# Minibinder variants against a DUF4251 domain

The target is a DUF4251 domain-containing protein from Chitinophagaceae.

Target sequence: MKPFYSGLVVCLILTQSASAQQHLQVEQQAEPKAAVFTKYPGKFEIDADQLQRVFSANIKDSVTIQLSRNHQFKGVVLDKVQQSPNVTSINIRSAQFSGAMMHLSLNTAPDADQPIRGRIIHPRKGDVMVLTKEDKKYFLVKEEQQFFLAE

Starting binder: DKILEILEKIYEKFQKEFKNKMKKLMESGDDDGDEEDEEFLRKYFRAEDKLRQAIEYLKKKEKQ

All structures and effects described here are computed, and none is measured experimentally.

## 1. Q15D, K19R, R46L and E62L

In the binder, K19 rests on target L149 and R46 forms a salt bridge with target D79, while Q15 and E62 make no lasting contact. Predicted binding is essentially unchanged. In a shifted pose, R19 pairs with target E151 and L46 meets V81, but gains and losses may cancel.

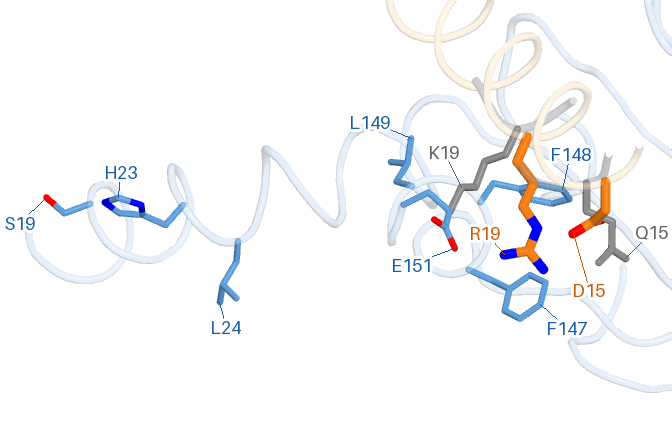
K19R and Q15D near target F147, L149 and E151, with old side chains gray, new ones orange and target residues blue. Throughout, dashed lines are the polar contacts of just the one model drawn; the text follows the consensus of the predictions, so the two can differ.

## 2. M26R

Binder M26, in the first helix, lies against target R124, K125, G126 and F148. Replacing it leaves predicted binding about the same. Arginine stays on K125 and hydrogen-bonds to target Q145, perhaps compensating for lost packing.

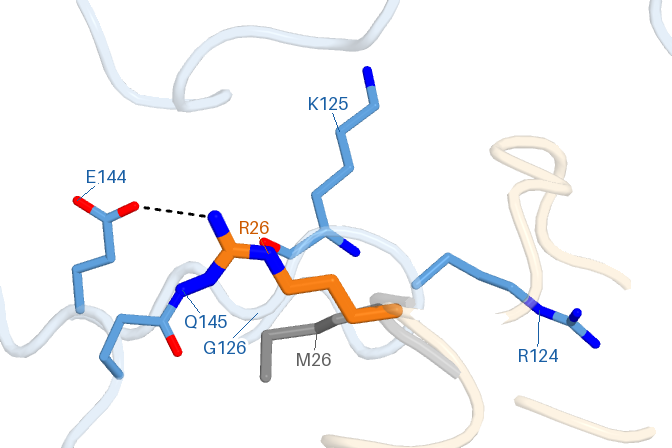
M26R beside target R124, K125 and Q145.

## 3. E56H

E56, in the binder's second helix, pairs with target R117. Predicted binding holds steady. Histidine only grazes target D111, so the salt bridge appears dispensable.

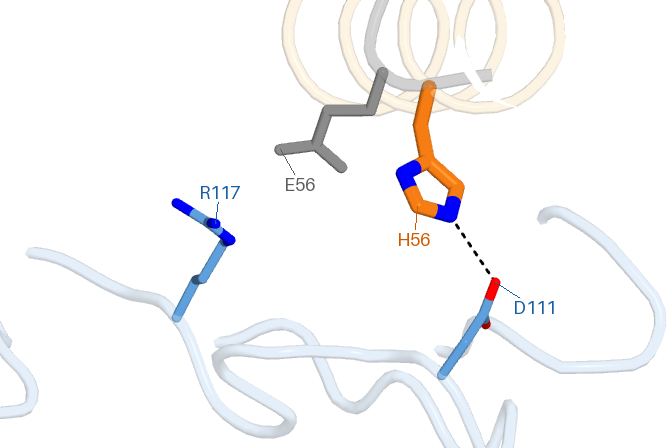
E56H with target D111 and R117.

## 4. K50H

Binder K50 brushes target Q83. The replacement has no clear effect on predicted binding. Histidine packs against Q83, evidently to little advantage.

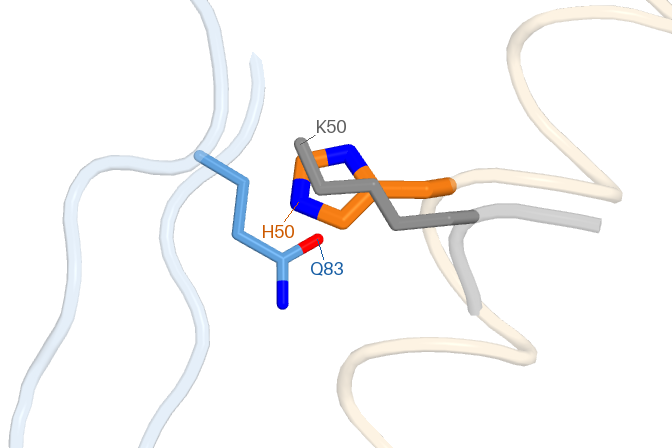
K50H beside target Q83.

## 5. R46L

This variant replaces only binder R46, the partner of target D79. Predicted binding is stronger, and the variant becomes the parent sequence.

Leucine packs against target D79 and V81, with a backbone hydrogen bond to Q83. The pose shifts, and binder D49 gains a hydrogen bond to target S89. A compact nonpolar side chain probably suits this strand surface better than a flexible charged one. Variant 1 also carried R46L, so its other replacements may have masked the benefit.

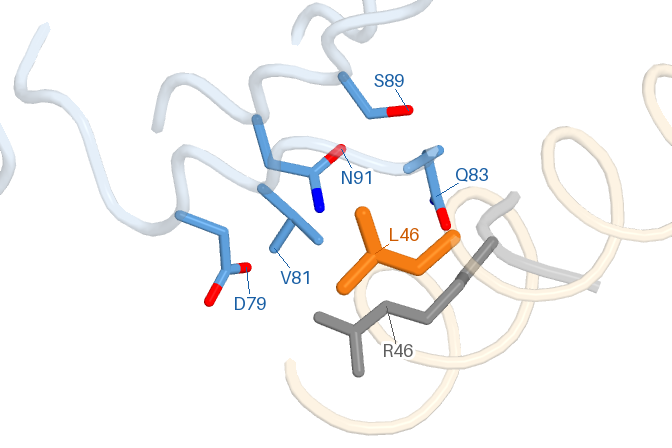
R46L with target D79, V81 and Q83.

## 6. F18T, E38K, E48D and E56D

Binder E38 and E48 form salt bridges with target R93 and R119, respectively; F18 grazes target I121, and E56 grazes N107 and R117. Together the replacements weaken predicted binding. D48 keeps its bridge, T18 and D56 lose contact, and K38 puts a positive charge beside R93. Repulsion there is a plausible but unisolated cause.

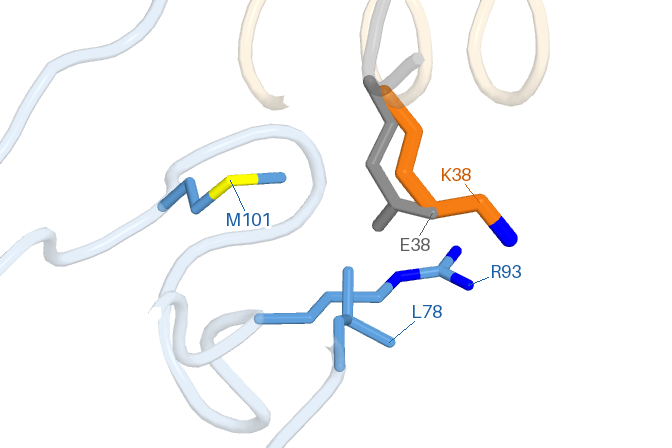
E38K near target L78, R93 and M101.

## 7. M26R

In the current parent sequence, binder M26 touches target K33, K125 and F147. Predicted binding again stays level. Arginine retains only the contacts with K33, suggesting that the others add little here.

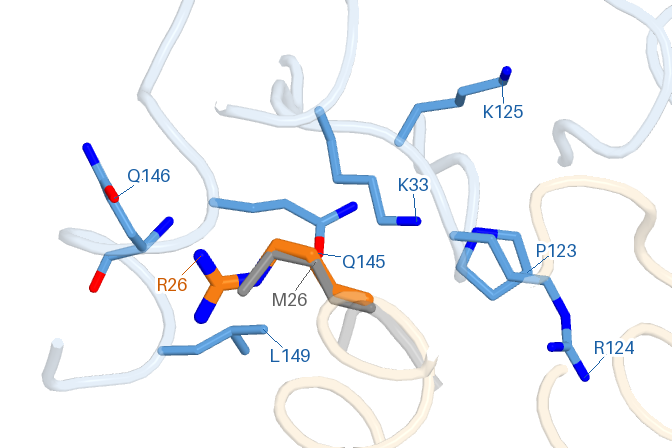
M26R near target K33, R124 and K125.

## 8. D30E, D31N, D32E and D49S

The binder's loop aspartates D30 to D32 face target K33, R124 and K125, while D49 hydrogen-bonds to target S89 and H103. Little changes in predicted binding. E30 forms a salt bridge with R124, N31 hydrogen-bonds to K125, E32 barely reaches R124, and S49 bonds to Q83. These polar contacts seem partly interchangeable.

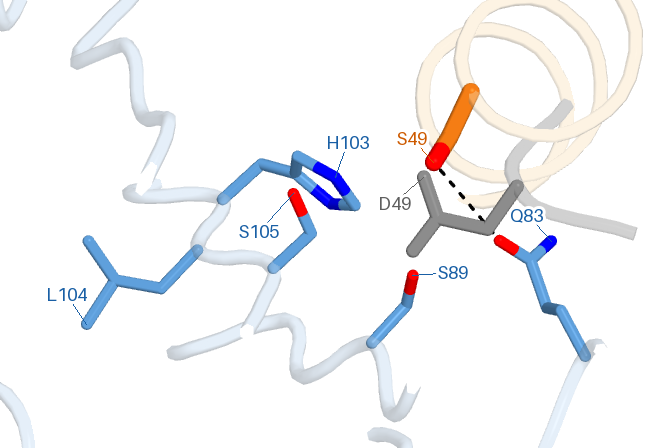
D49S with target Q83, S89 and H103.

## 9. D30A, R42N, F45L and D49T

Binder F45 spans target M101, H103, R119 and I121. R42 pairs with target D79, D30 skims R124, and D49 bonds to S89 and H103. The variant has weaker predicted binding.

L45 reaches only H103, N42 trades the salt bridge for hydrogen bonds, T49 loses S89, and A30 makes no steady contact. Losing the broad aromatic face may matter most, though the effects cannot be separated.

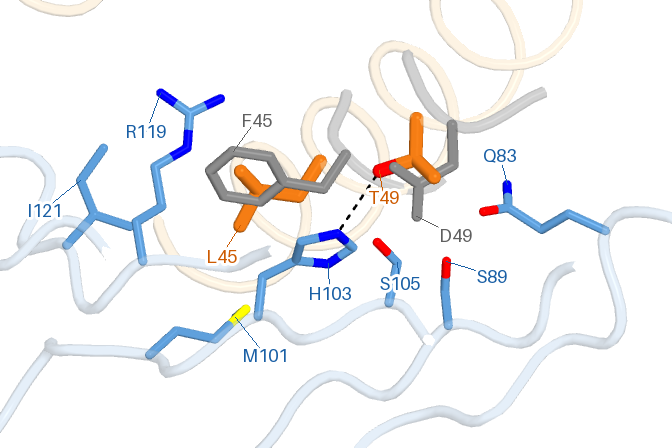
D49T and F45L with target S89, M101, H103 and I121.

## 10. L25F, D49A, K50Q and Q53S

Binder L25 covers target P123 and R124, while D49, K50 and Q53 line the region around target Q83, V87 and S89. Predicted binding is comparable to that of the parent sequence. F25 and Q50 preserve their contacts, whereas A49 and S53 scarcely reach the target. New contacts, including binder R52 with target S105, may compensate.

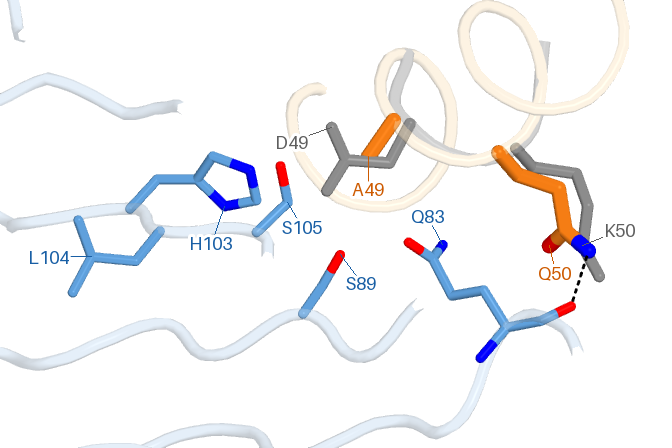
D49A and K50Q near target Q83, S89 and H103.

## 11. F18L, L25A, D37K and R42Y

Binder L25 and D37 both meet target P123 and R124, R42 pairs with target D79, and F18 grazes I121. Predicted binding is far weaker. No reliable pose emerges, so the new contacts are unknown. Plausibly, K37 repels R124, Y42 forfeits the charge pairing and A25 removes packing.

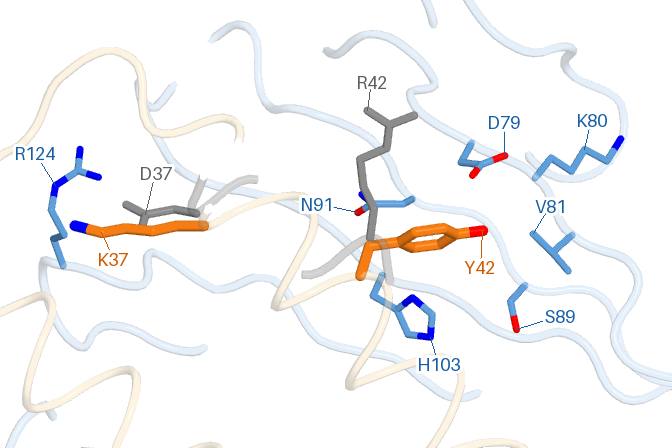
R42Y and D37K with target D79, N91 and R124.

## 12. M22I, M26R, D31E and K50R

Binder M22 sits on target I121 and P123, M26 and D31 contact target K33 and K125, and K50 bonds to the backbone of Q83. The combination strengthens predicted binding and becomes the new parent sequence.

R26 now donates hydrogen bonds to the target backbone at H122, K125 and G126. I22 keeps P123, E31 lies against K125, and R50 bonds to Q83. Arginine is well suited to gripping a loop's carbonyls, but M26R alone made no difference, so any benefit probably depends on the accompanying replacements.

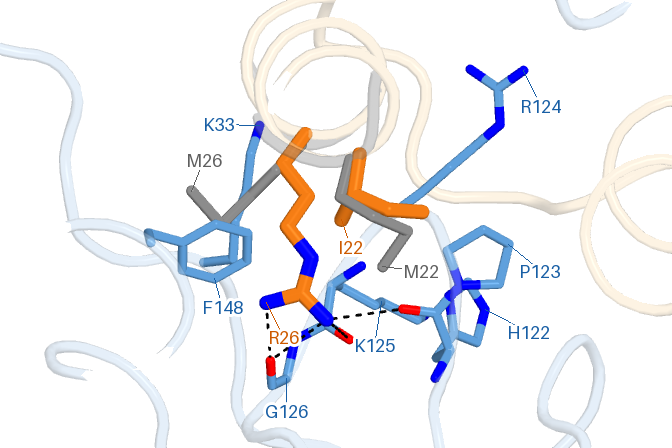
M26R and M22I along target H122 to G126.

## 13. I22W, R26L, D49E and R52I

Binder I22 and R26 hold the target loop around P123, D49 bonds to target S89 and H103, and R52 lies against the like-charged R117. Predicted binding becomes much weaker. W22 and L26 pack widely, but the side-chain hydrogen bonds of positions 26 and 49 vanish, and I52 loses contact. Extra nonpolar bulk apparently cannot make up for these losses.

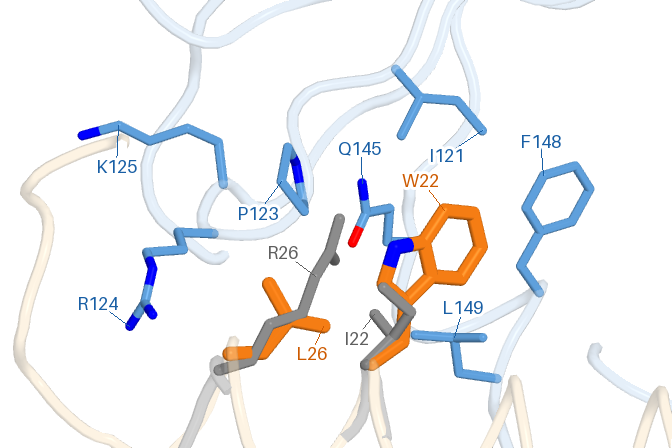
R26L and I22W near target P123, K125 and F148.

## 14. D37H

Binder D37 touches target P123 and pairs with R124. With histidine, predicted binding is much the same. The ring packs against both residues, suggesting that a negative charge is optional here.

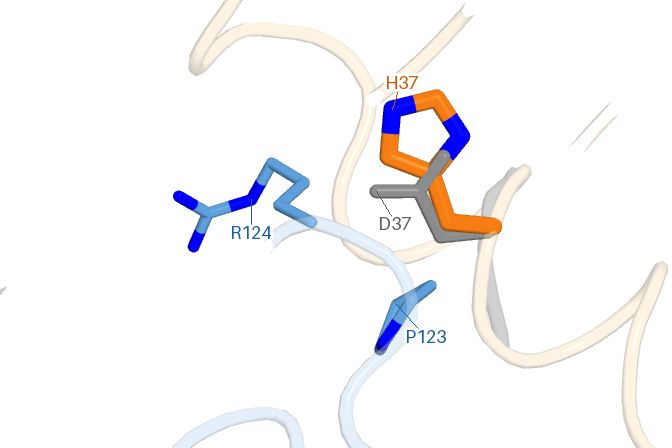
D37H with target P123 and R124.

## 15. K23R, G29A, F45L and R50M

Binder F45 covers the target patch around M101 and I121, R50 bonds to target Q83, and K23 and G29 have no steady partners. The result is weaker predicted binding. L45 again retains only H103 and M50 barely reaches Q83; R23 grazes target L14, and A29 stays free. The parallel with variant 9 implicates F45L without isolating it.

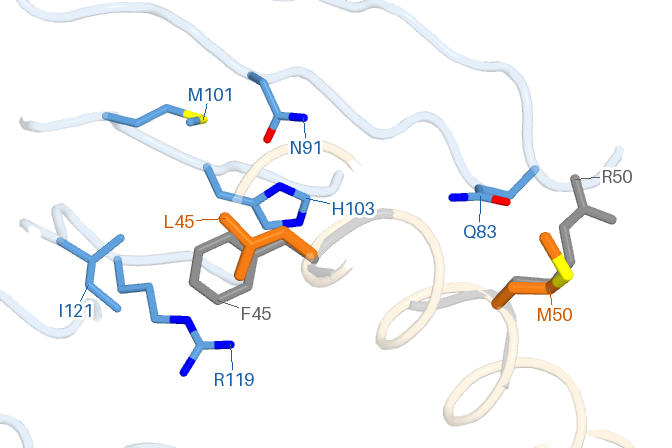
F45L and R50M with target Q83, M101, H103 and I121.

## 16. F18Y

Binder F18 lightly touches target R119 and I121. The added hydroxyl makes no clear difference to predicted binding. Tyrosine meets target F148 while binder L41 loses I121, possibly an even exchange.

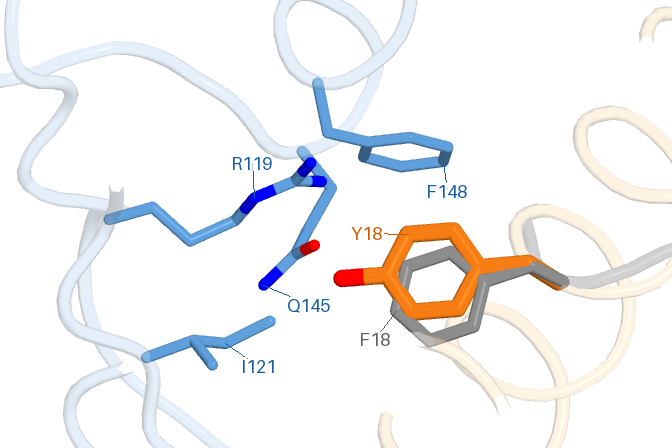
F18Y near target R119, I121 and F148.

## 17. D49E

Binder D49 rests on target Q83 and bonds to S89 and H103. Lengthening it leaves predicted binding about unchanged. Glutamate gives up those bonds and packs against target Q83, V87 and S105. This replacement alone is therefore unlikely to explain variant 13.

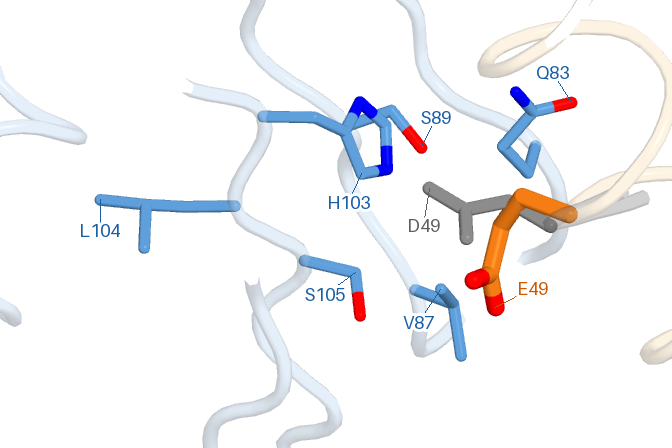
D49E with target Q83, V87, S89 and S105.

## 18. E27N, D30E, R42M and D49Q

Binder D30 and R42 pair with target R124 and D79, respectively; D49 bonds to S89 and H103, and E27 has no steady partner. Predicted binding is dramatically weaker, and no dependable pose remains. Since D30E and several replacements at 49 were tolerated earlier, losing R42 is the likeliest explanation, though unproven.

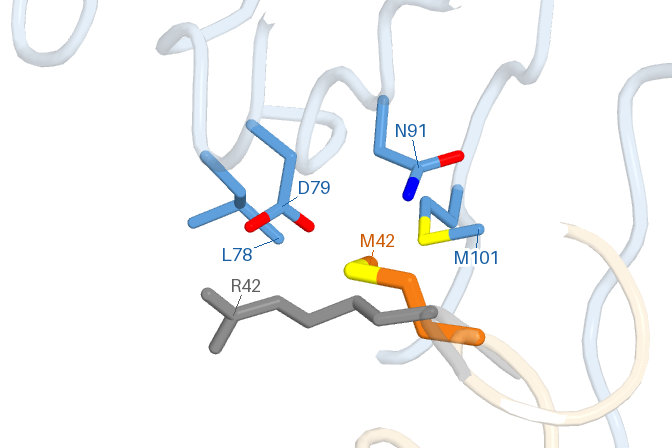
R42M near target L78, D79 and N91.

## 19. K16P, I22L, E35A and D49A

Binder K16 grazes target E151, I22 rests on P123, D49 bonds to S89 and H103, and E35 is free. This variant's predicted binding is far weaker.

L22 adds packing on target I121 and F148, but binder R26 loses its bonds to H122 and G126. A49 makes only slight contact, and P16 and A35 make no steady contact. Proline may disrupt the first helix, which positions R26, although I22L could also contribute.

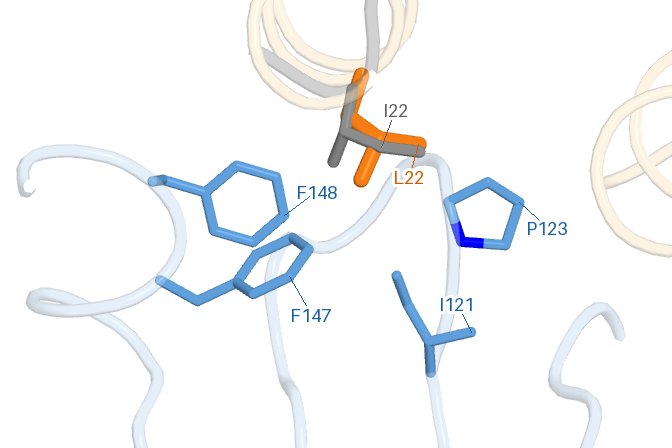
I22L with target I121, P123 and F148.

## The final design and what the target favors

Variant 12 is the best overall, carrying M22I, M26R, D31E, R46L and K50R. Its interface is confidently modelled, and its predicted binding is far stronger than that of the starting binder.

Final sequence: DKILEILEKIYEKFQKEFKNKIKKLRESGDEDGDEEDEEFLRKYFLAEDRLRQAIEYLKKKEKQ

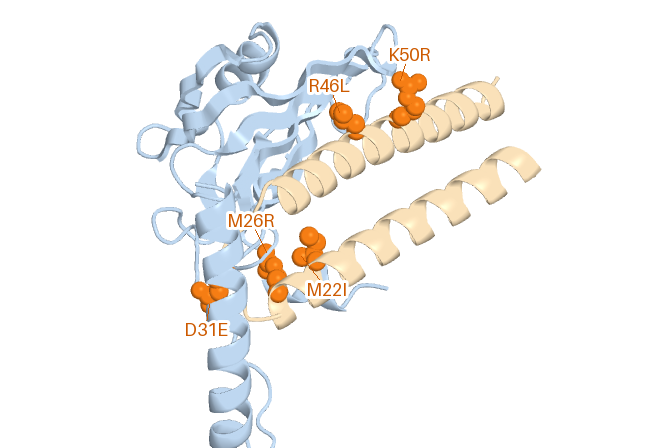
The final complex, with the target pale blue, the binder pale orange and side chains that differ from the start as orange spheres.

The predictions favor a second helix laid across the target's strands, with an aromatic residue at 45 and leucine at 41 covering target M101 and I121. Leucine at 46, against target V81, is the only replacement that strengthens predicted binding by itself. Arginine at 42 and acids at 38 and 48 complement target D79, R93 and R119.

At the target's H122 to G126 loop, the models favor nonpolar binder residues at 22 and 25 on P123, with polar or acidic loop residues facing R124 and K125. Arginine at 26 bonds to this loop's backbone in the design that also has I22, E31 and R50. Binder positions 49, 50 and 56 tolerate some variety.

The predictions argue against shrinking F45, replacing R42, placing lysine at 37 or 38 opposite target arginines, and putting proline in the first helix. Each of these cautions is an inference from variants with several replacements.